# Fitting an antibody to a helix-hairpin-helix domain

A small protein rich in lysine and glutamate poses a chemical problem: its charged groups are well hydrated, and a binder must compensate for the water it displaces. Here an antibody Fv meets such a target, a helix-hairpin-helix domain-containing protein from Gammaproteobacteria.

Target sequence: MTLSLGALAATVNINAADAETLSKELKGIGPVKAAAIVEYRKHHGAFSSPDQLTQVEGIGVKLLELNRARIVVREQE

Starting Fv: VH: EVQLVESGGGLVQPGGSLRLSCAASGFTISDSIIHWVRQAPGKGLEWVGLIIPKKGLAIYDPKFQDRATISADNSKNTAYLQMNSLRAEDTAVYYCARDSELIIEYWGQGTLVTVSS VL: DIQMTQSPSSLSASVGDRVTITCRASRDIDDDLNWYQQKPGKAPKVLIYYADNLEEGVPSRFSGSGSGTDYTLTISSLQPEDFATYYCLQDFGSLDTFGQGTKVEIK

Here is the predicted structure of the unmutated complex.
Amino acid sequence: MTLSLGALAATVNINAADAETLSKELKGIGPVKAAAIVEYRKHHGAFSSPDQLTQVEGIGVKLLELNRARIVVREQE
Amino acid sequence: EVQLVESGGGLVQPGGSLRLSCAASGFTISDSIIHWVRQAPGKGLEWVGLIIPKKGLAIYDPKFQDRATISADNSKNTAYLQMNSLRAEDTAVYYCARDSELIIEYWGQGTLVTVSS
Amino acid sequence: DIQMTQSPSSLSASVGDRVTITCRASRDIDDDLNWYQQKPGKAPKVLIYYADNLEEGVPSRFSGSGSGTDYTLTISSLQPEDFATYYCLQDFGSLDTFGQGTKVEIK
């Protein structure tokens, strides 16, 4: 098993999770937005902070703040 | 009971400014998002912008970006809309509204601003 | 910017009629669309959220449908209290946009 217990409990890594996991774990993220997150990181490189999610089409500050506590950009030790 | 009460409307000269207040009760504004929406007489609803009071972060429709400021005072449980350089087309009822979980659900009754020479 | 086109701008109907109101977005908005009712002199009231979810306390004669760019509000059997103006609101991304409204008049 590659996931830590902490990651399973509360957070999703937006640089690693696939679209299906993103849409399951993040509130207000449907198939269109989840695919857009994956496409964004493929084209622009990894997110360096959760705030960069607002660069993804369809994801604004409201949706970011709703999900902020669920988001990591790298695994926490 | 959740309530929002707008105040500060009235008659304003062209070129002047408005400063509206949105006093909240029954909830803490820093746990919510507050929107400002206006409606000119006989016209439709027009979104002005929002504030996330916990972050002090405001977002505006580009139409208002250069002359509107939305702010909050969490200690007074109150949000504010300031608009400068007013014109006749800014005559409207101004509403504030609470957004929780991405639904603008609770609205105030509005305050009328009339811009006339 | 996402434009919302709401139609019709007004309609007249009789009590008991089925009424439909449509909103079209300039791009796919991923069901980020809400419907509001506004009666004269009152603040708007949410009816439907996320395209097809009925808000608590709203009569079941109201329903929402659609996906992608095309969304519909339906009143299955119009009642006298349904005289109002109806608005859609898109909530995709950072900016919100209302449709221009549909005034429903009861004959």

All structures and their effects on binding are computed, and none has been tested experimentally. HC and LC mark the antibody's heavy- and light-chain residues, numbered sequentially along each chain; unprefixed residues are the target's. Each candidate is made from and compared with the template, the best design so far.

## The light-chain loops and CDR-H2

The starting Fv has no reliably modelled binding position, so its contacts are unknown. The first candidate puts isoleucine in place of LC Arg27, leucine in place of LC Phe92 and methionine in place of LC Asp96. Its rank is essentially unchanged. LC Leu92 grazes Gly30 and Pro31, while the other two find no lasting partner.

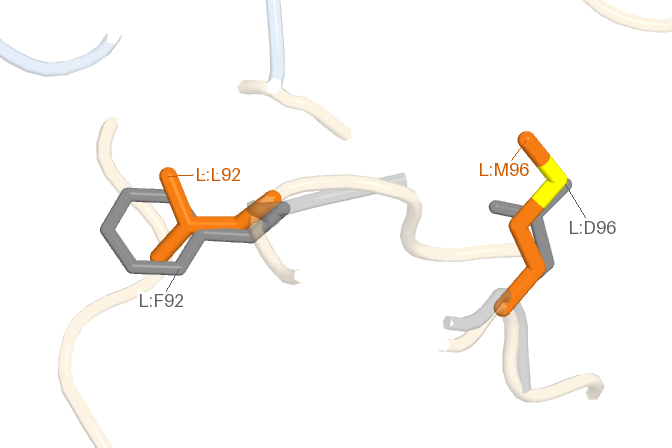
Leucine replaces LC Phe92 and methionine LC Asp96, with old side chains gray, new ones orange and target residues, too distant to appear here, otherwise blue. The close-ups each come from a single predicted structure, whose polar contacts are dashed; the text counts only contacts that most of the models share.

With phenylalanine in place of HC Leu57, the design ranks about level. The larger side chain leaves the binding position unresolved.

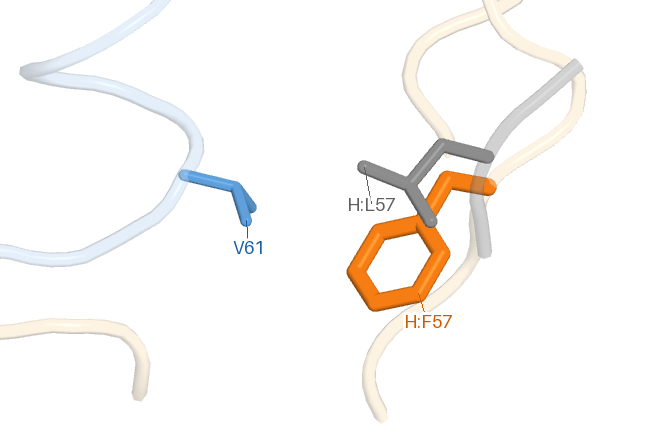
Phenylalanine in place of HC Leu57, with Val61.

Arginine in place of HC Ile59 introduces a positive charge. The ranking hardly moves, perhaps because the arginine makes no consistent contact.

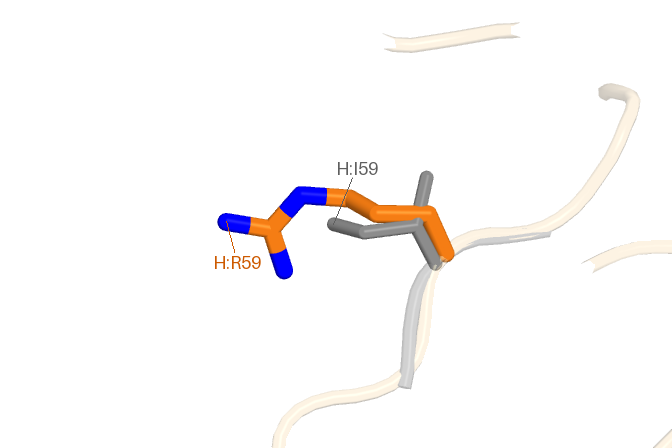
Arginine in place of HC Ile59, with no target residue nearby.

Next comes asparagine in place of LC Gly93, in CDR-L3. This candidate ranks alongside the template. The asparagine rests against Gly58, apparently to little effect.

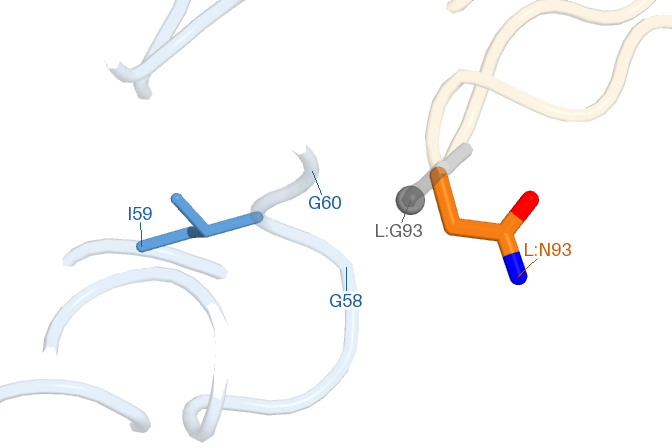
Asparagine in place of LC Gly93, with Gly58, Ile59 and Gly60.

Asparagine in place of LC Asp30 removes a charge from CDR-L1. Again the rank holds, although the amide hydrogen-bonds to the backbone of Ser23 and Leu26. The starting Fv remains the template.

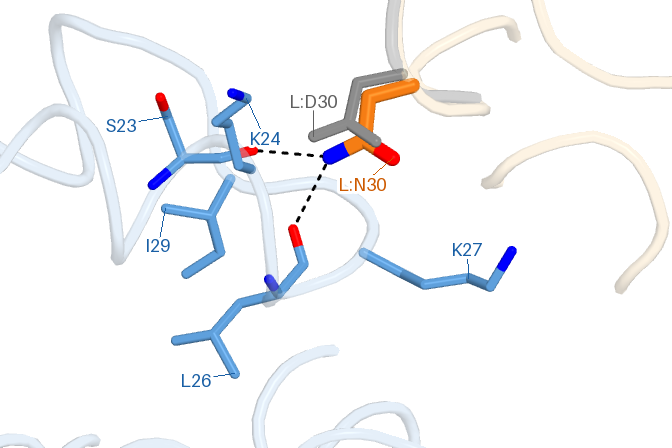
Asparagine in place of LC Asp30, with Ser23, Leu26 and their neighbours.

Another candidate combines alanine in place of LC Asp28, methionine in place of LC Glu55 and tyrosine in place of LC Phe92. It ranks higher and becomes the template. Only LC Tyr92 among the three steadily touches the target, lying against Glu57 and Gly58 and hydrogen-bonding to Glu57. Its hydroxyl may help fix the orientation, though its contribution is not isolated.

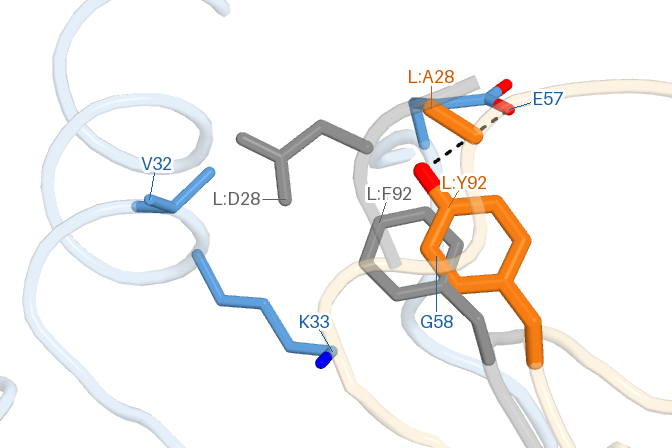
Tyrosine replaces LC Phe92 and alanine LC Asp28, with Val32, Lys33, Glu57 and Gly58.

## Around Lys62 and Glu65

In this template LC Asp96 forms a salt bridge with Lys62. Glutamate in place of LC Asp96 ranks about the same and is not kept. The bridge persists and HC Asp99 gains contact with Lys62, suggesting that either acid can reach the lysine.

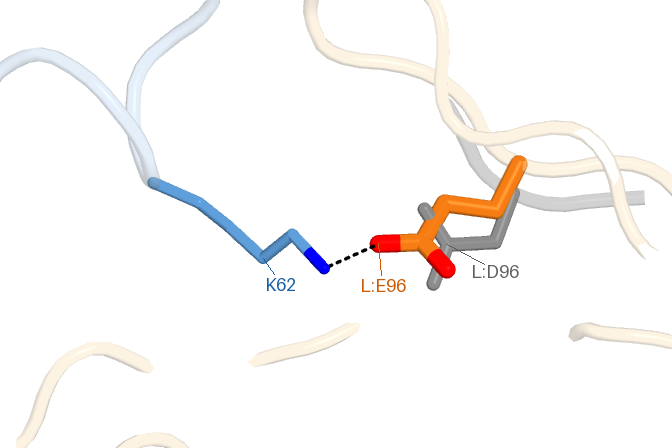
Glutamate in place of LC Asp96, with Lys62.

The next mutations are tyrosine in place of HC His35, which brushes Lys62; arginine in place of HC Lys55, which lies against Glu65 and Arg68; and phenylalanine in place of LC Gly93, which shares a backbone hydrogen bond with Gly58. The candidate ranks far lower. No dependable complex emerges, possibly because an added ring crowds the interface.

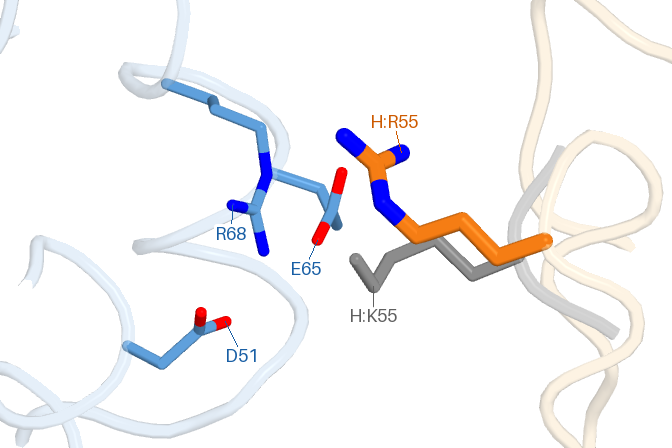
Arginine in place of HC Lys55, overlaid on the template complex with Asp51, Glu65 and Arg68.

Arginine in place of HC Lys55 is then tried alone, at the same contact with Glu65 and Arg68. It ranks far higher and is carried forward. The arginine keeps both contacts and adds a salt bridge to Glu65, which seems to outweigh the continuing closeness of positive Arg68 and a lost bridge between LC Asp91 and Lys62. The preceding fall therefore probably involves one or both aromatic mutations.

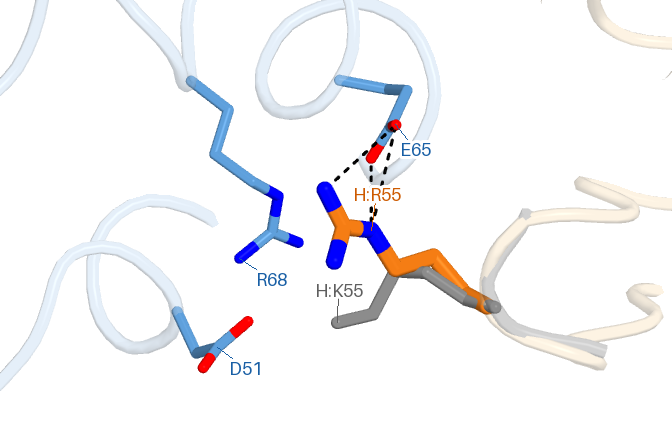
Arginine in place of HC Lys55, with Asp51, Glu65 and Arg68.

## From Lys33 and Glu57 to Lys62

One candidate has aspartate in place of LC Ala28, which lacks a steady partner; phenylalanine in place of LC Tyr92, which touches Lys33, Glu57 and Gly58; and asparagine in place of LC Ser94, which hydrogen-bonds to the Val61 backbone. It ranks lower. LC Asp28 skims Val32, LC Asn94 keeps the backbone bond, and LC Phe92 keeps the packing but loses the hydrogen bond to Glu57. That loss is a plausible cause, despite added contacts from HC Asp99 to Lys62 and LC Asp30 to Lys33.

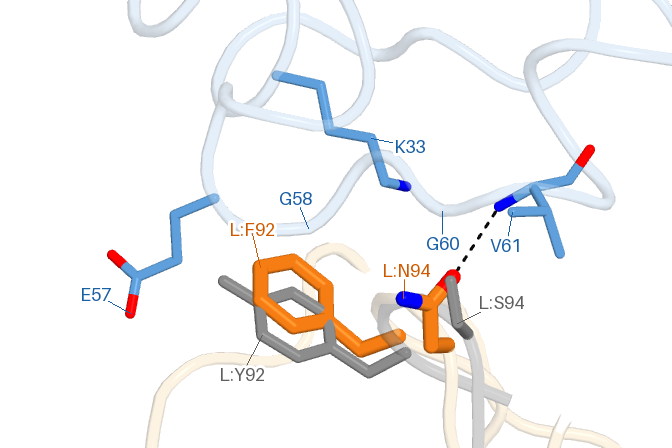
Phenylalanine replaces LC Tyr92 and asparagine LC Ser94, with Lys33, Glu57, Gly58 and Val61.

Arginine in place of HC Leu50 alters a side chain lying against Lys62. The design ranks far lower, with no well-defined binding position. A long cation beside that lysine probably brings both repulsion and crowding.

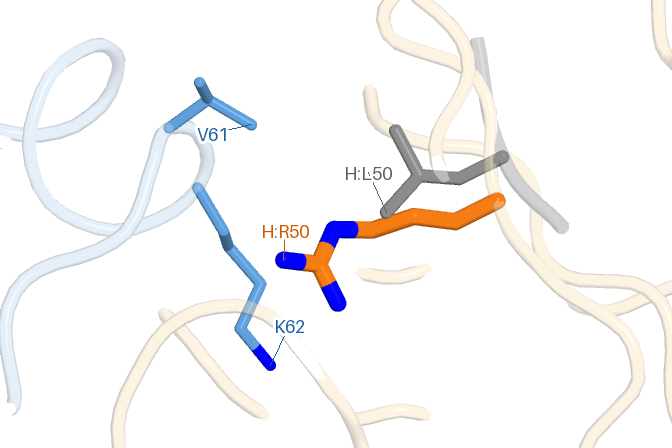
Arginine in place of HC Leu50, with Val61 and Lys62.

Glutamate in place of LC Asp30, which touches Val32 and pairs with Lys33, accompanies phenylalanine in place of LC Tyr92 and tyrosine in place of LC Ser94, the hydrogen-bond partners of Glu57 and Val61 respectively. Together they rank far lower. The complex becomes too uncertain to reveal a cause, though added bulk may compound the missing hydroxyl at LC position 92.

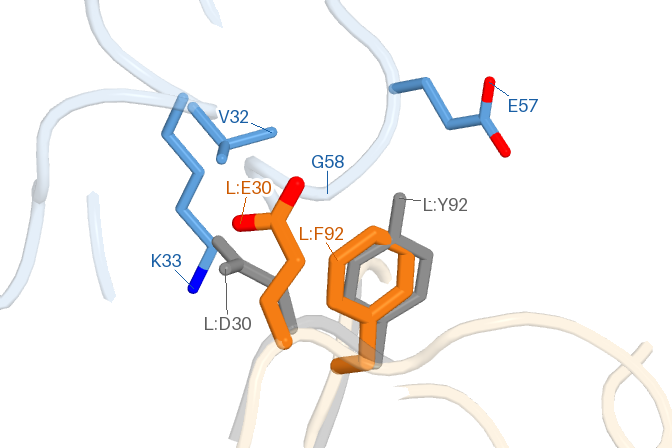
Phenylalanine replaces LC Tyr92 and glutamate LC Asp30, with Val32, Lys33, Glu57 and Gly58.

## Along the helix from Val61 to Arg68

Valine in place of HC Ile33 shortens a side chain that touches Lys62. The rank stays similar, and the template stands. Valine retains the contact, so the missing methyl group seems dispensable. Lys62 also gains contact with HC His35 and salt bridges to HC Asp99 and LC Asp91, without evident benefit.

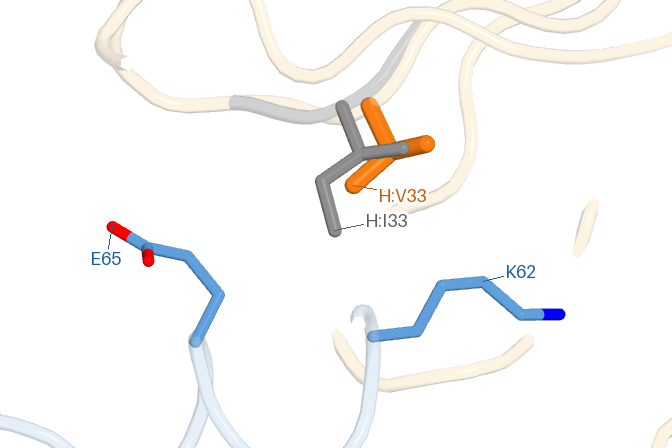
Valine in place of HC Ile33, with Lys62 and Glu65.

Three neighbours of Val61 change together: valine in place of HC Ile52, which also touches Glu65, lysine in place of HC Leu57 and asparagine in place of LC Ser94. The candidate ranks roughly level and is set aside. HC Lys57 only brushes Val61, but the other two preserve their contacts, which may explain the tolerance.

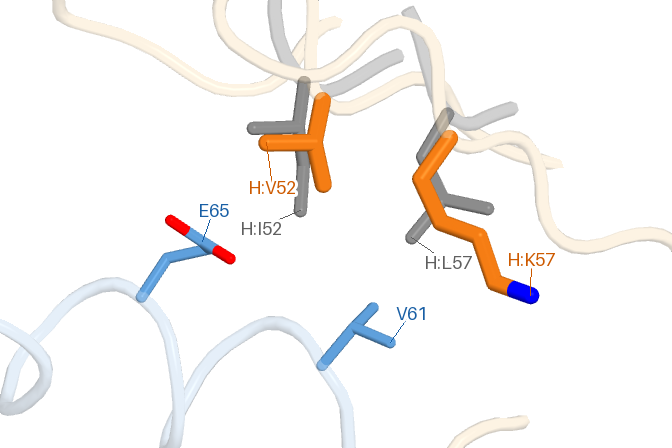
Valine replaces HC Ile52 and lysine HC Leu57, with Val61 and Glu65.

Tyrosine in place of HC Arg55 changes the residue that pairs with Glu65 and touches Arg68. This design ranks far lower. The Fv is modelled in a different position, with the tyrosine against Glu39 and His43, suggesting that a cation here helps orient it.

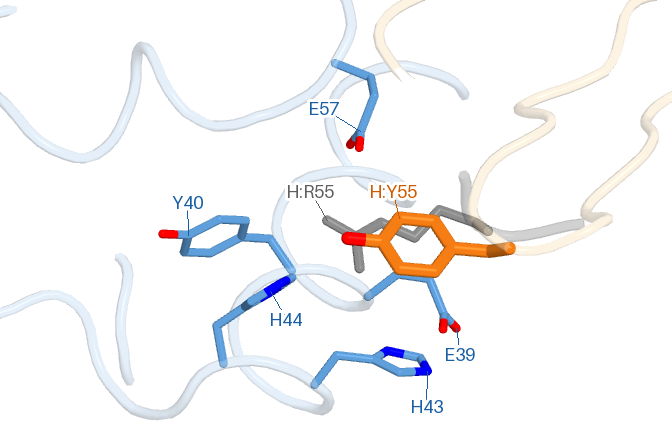
Tyrosine in place of HC Arg55, with Glu39, Tyr40 and His43.

A further candidate carries valine in place of HC Ile52, beside Val61 and Glu65; lysine in place of HC Glu105, which has no steady target contact; and glutamate in place of LC Asp96, a partner of Lys62. It ranks higher and becomes the template. HC Val52 keeps both contacts, while HC Lys105 finds no partner. LC Glu96 and HC Asp99 each lie against Lys62 and form salt bridges with it, and HC Leu50 reaches Val61. Closer enclosure of Lys62 may help, but the valine and glutamate bring no gain in earlier candidates, so no single mutation can be credited.

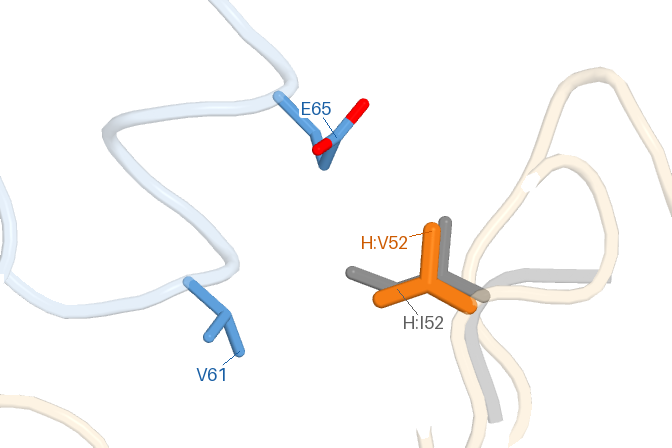
Valine in place of HC Ile52, with Val61 and Glu65.

## The interface as a whole

This last template is the best design, ranking far higher than the start, with a confidently predicted interface. It carries HC Val52, HC Arg55, HC Lys105, LC Ala28, LC Met55, LC Tyr92 and LC Glu96.

Final Fv: VH: EVQLVESGGGLVQPGGSLRLSCAASGFTISDSIIHWVRQAPGKGLEWVGLIVPKRGLAIYDPKFQDRATISADNSKNTAYLQMNSLRAEDTAVYYCARDSELIIKYWGQGTLVTVSS VL: DIQMTQSPSSLSASVGDRVTITCRASRAIDDDLNWYQQKPGKAPKVLIYYADNLMEGVPSRFSGSGSGTDYTLTISSLQPEDFATYYCLQDYGSLETFGQGTKVEIK

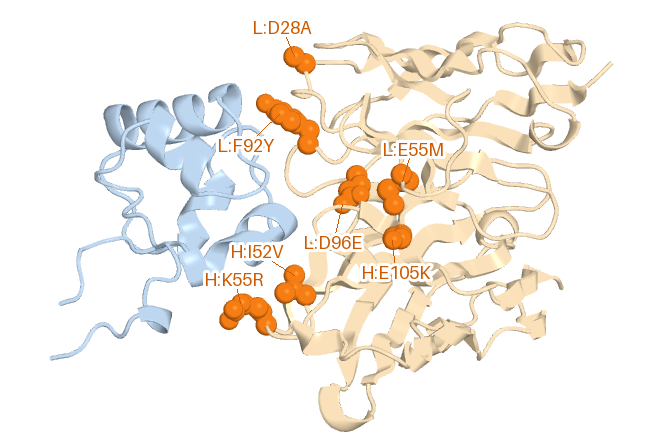
The final complex, with the target pale blue, the binder pale orange and mutated side chains as orange spheres.

The predictions favor surrounding Lys62 with acids for its charge (HC Asp99, LC Asp91, LC Glu96) and aliphatic side chains suited to its hydrocarbon stem (HC Ile33, HC Leu50, HC Leu102). Val61 sits against aliphatic residues at HC positions 50, 52, 57 and 59. Arginine at HC position 55, paired with Glu65, has the clearest individual support. On the light-chain side, the favored designs hydrogen-bond to Glu57 through LC Tyr92. In the final model LC Arg27 also pairs with Glu57, LC Asp30 and LC Asp32 pair with Lys33, and LC Gly93 and LC Ser94 hold the target's backbone.

The predictions disfavor arginine at HC position 50 and tyrosine at HC position 55. Less certainly, since these mutations come in groups, they argue against removing the LC Tyr92 hydroxyl or placing large aromatic side chains at HC position 35 or LC positions 93 and 94.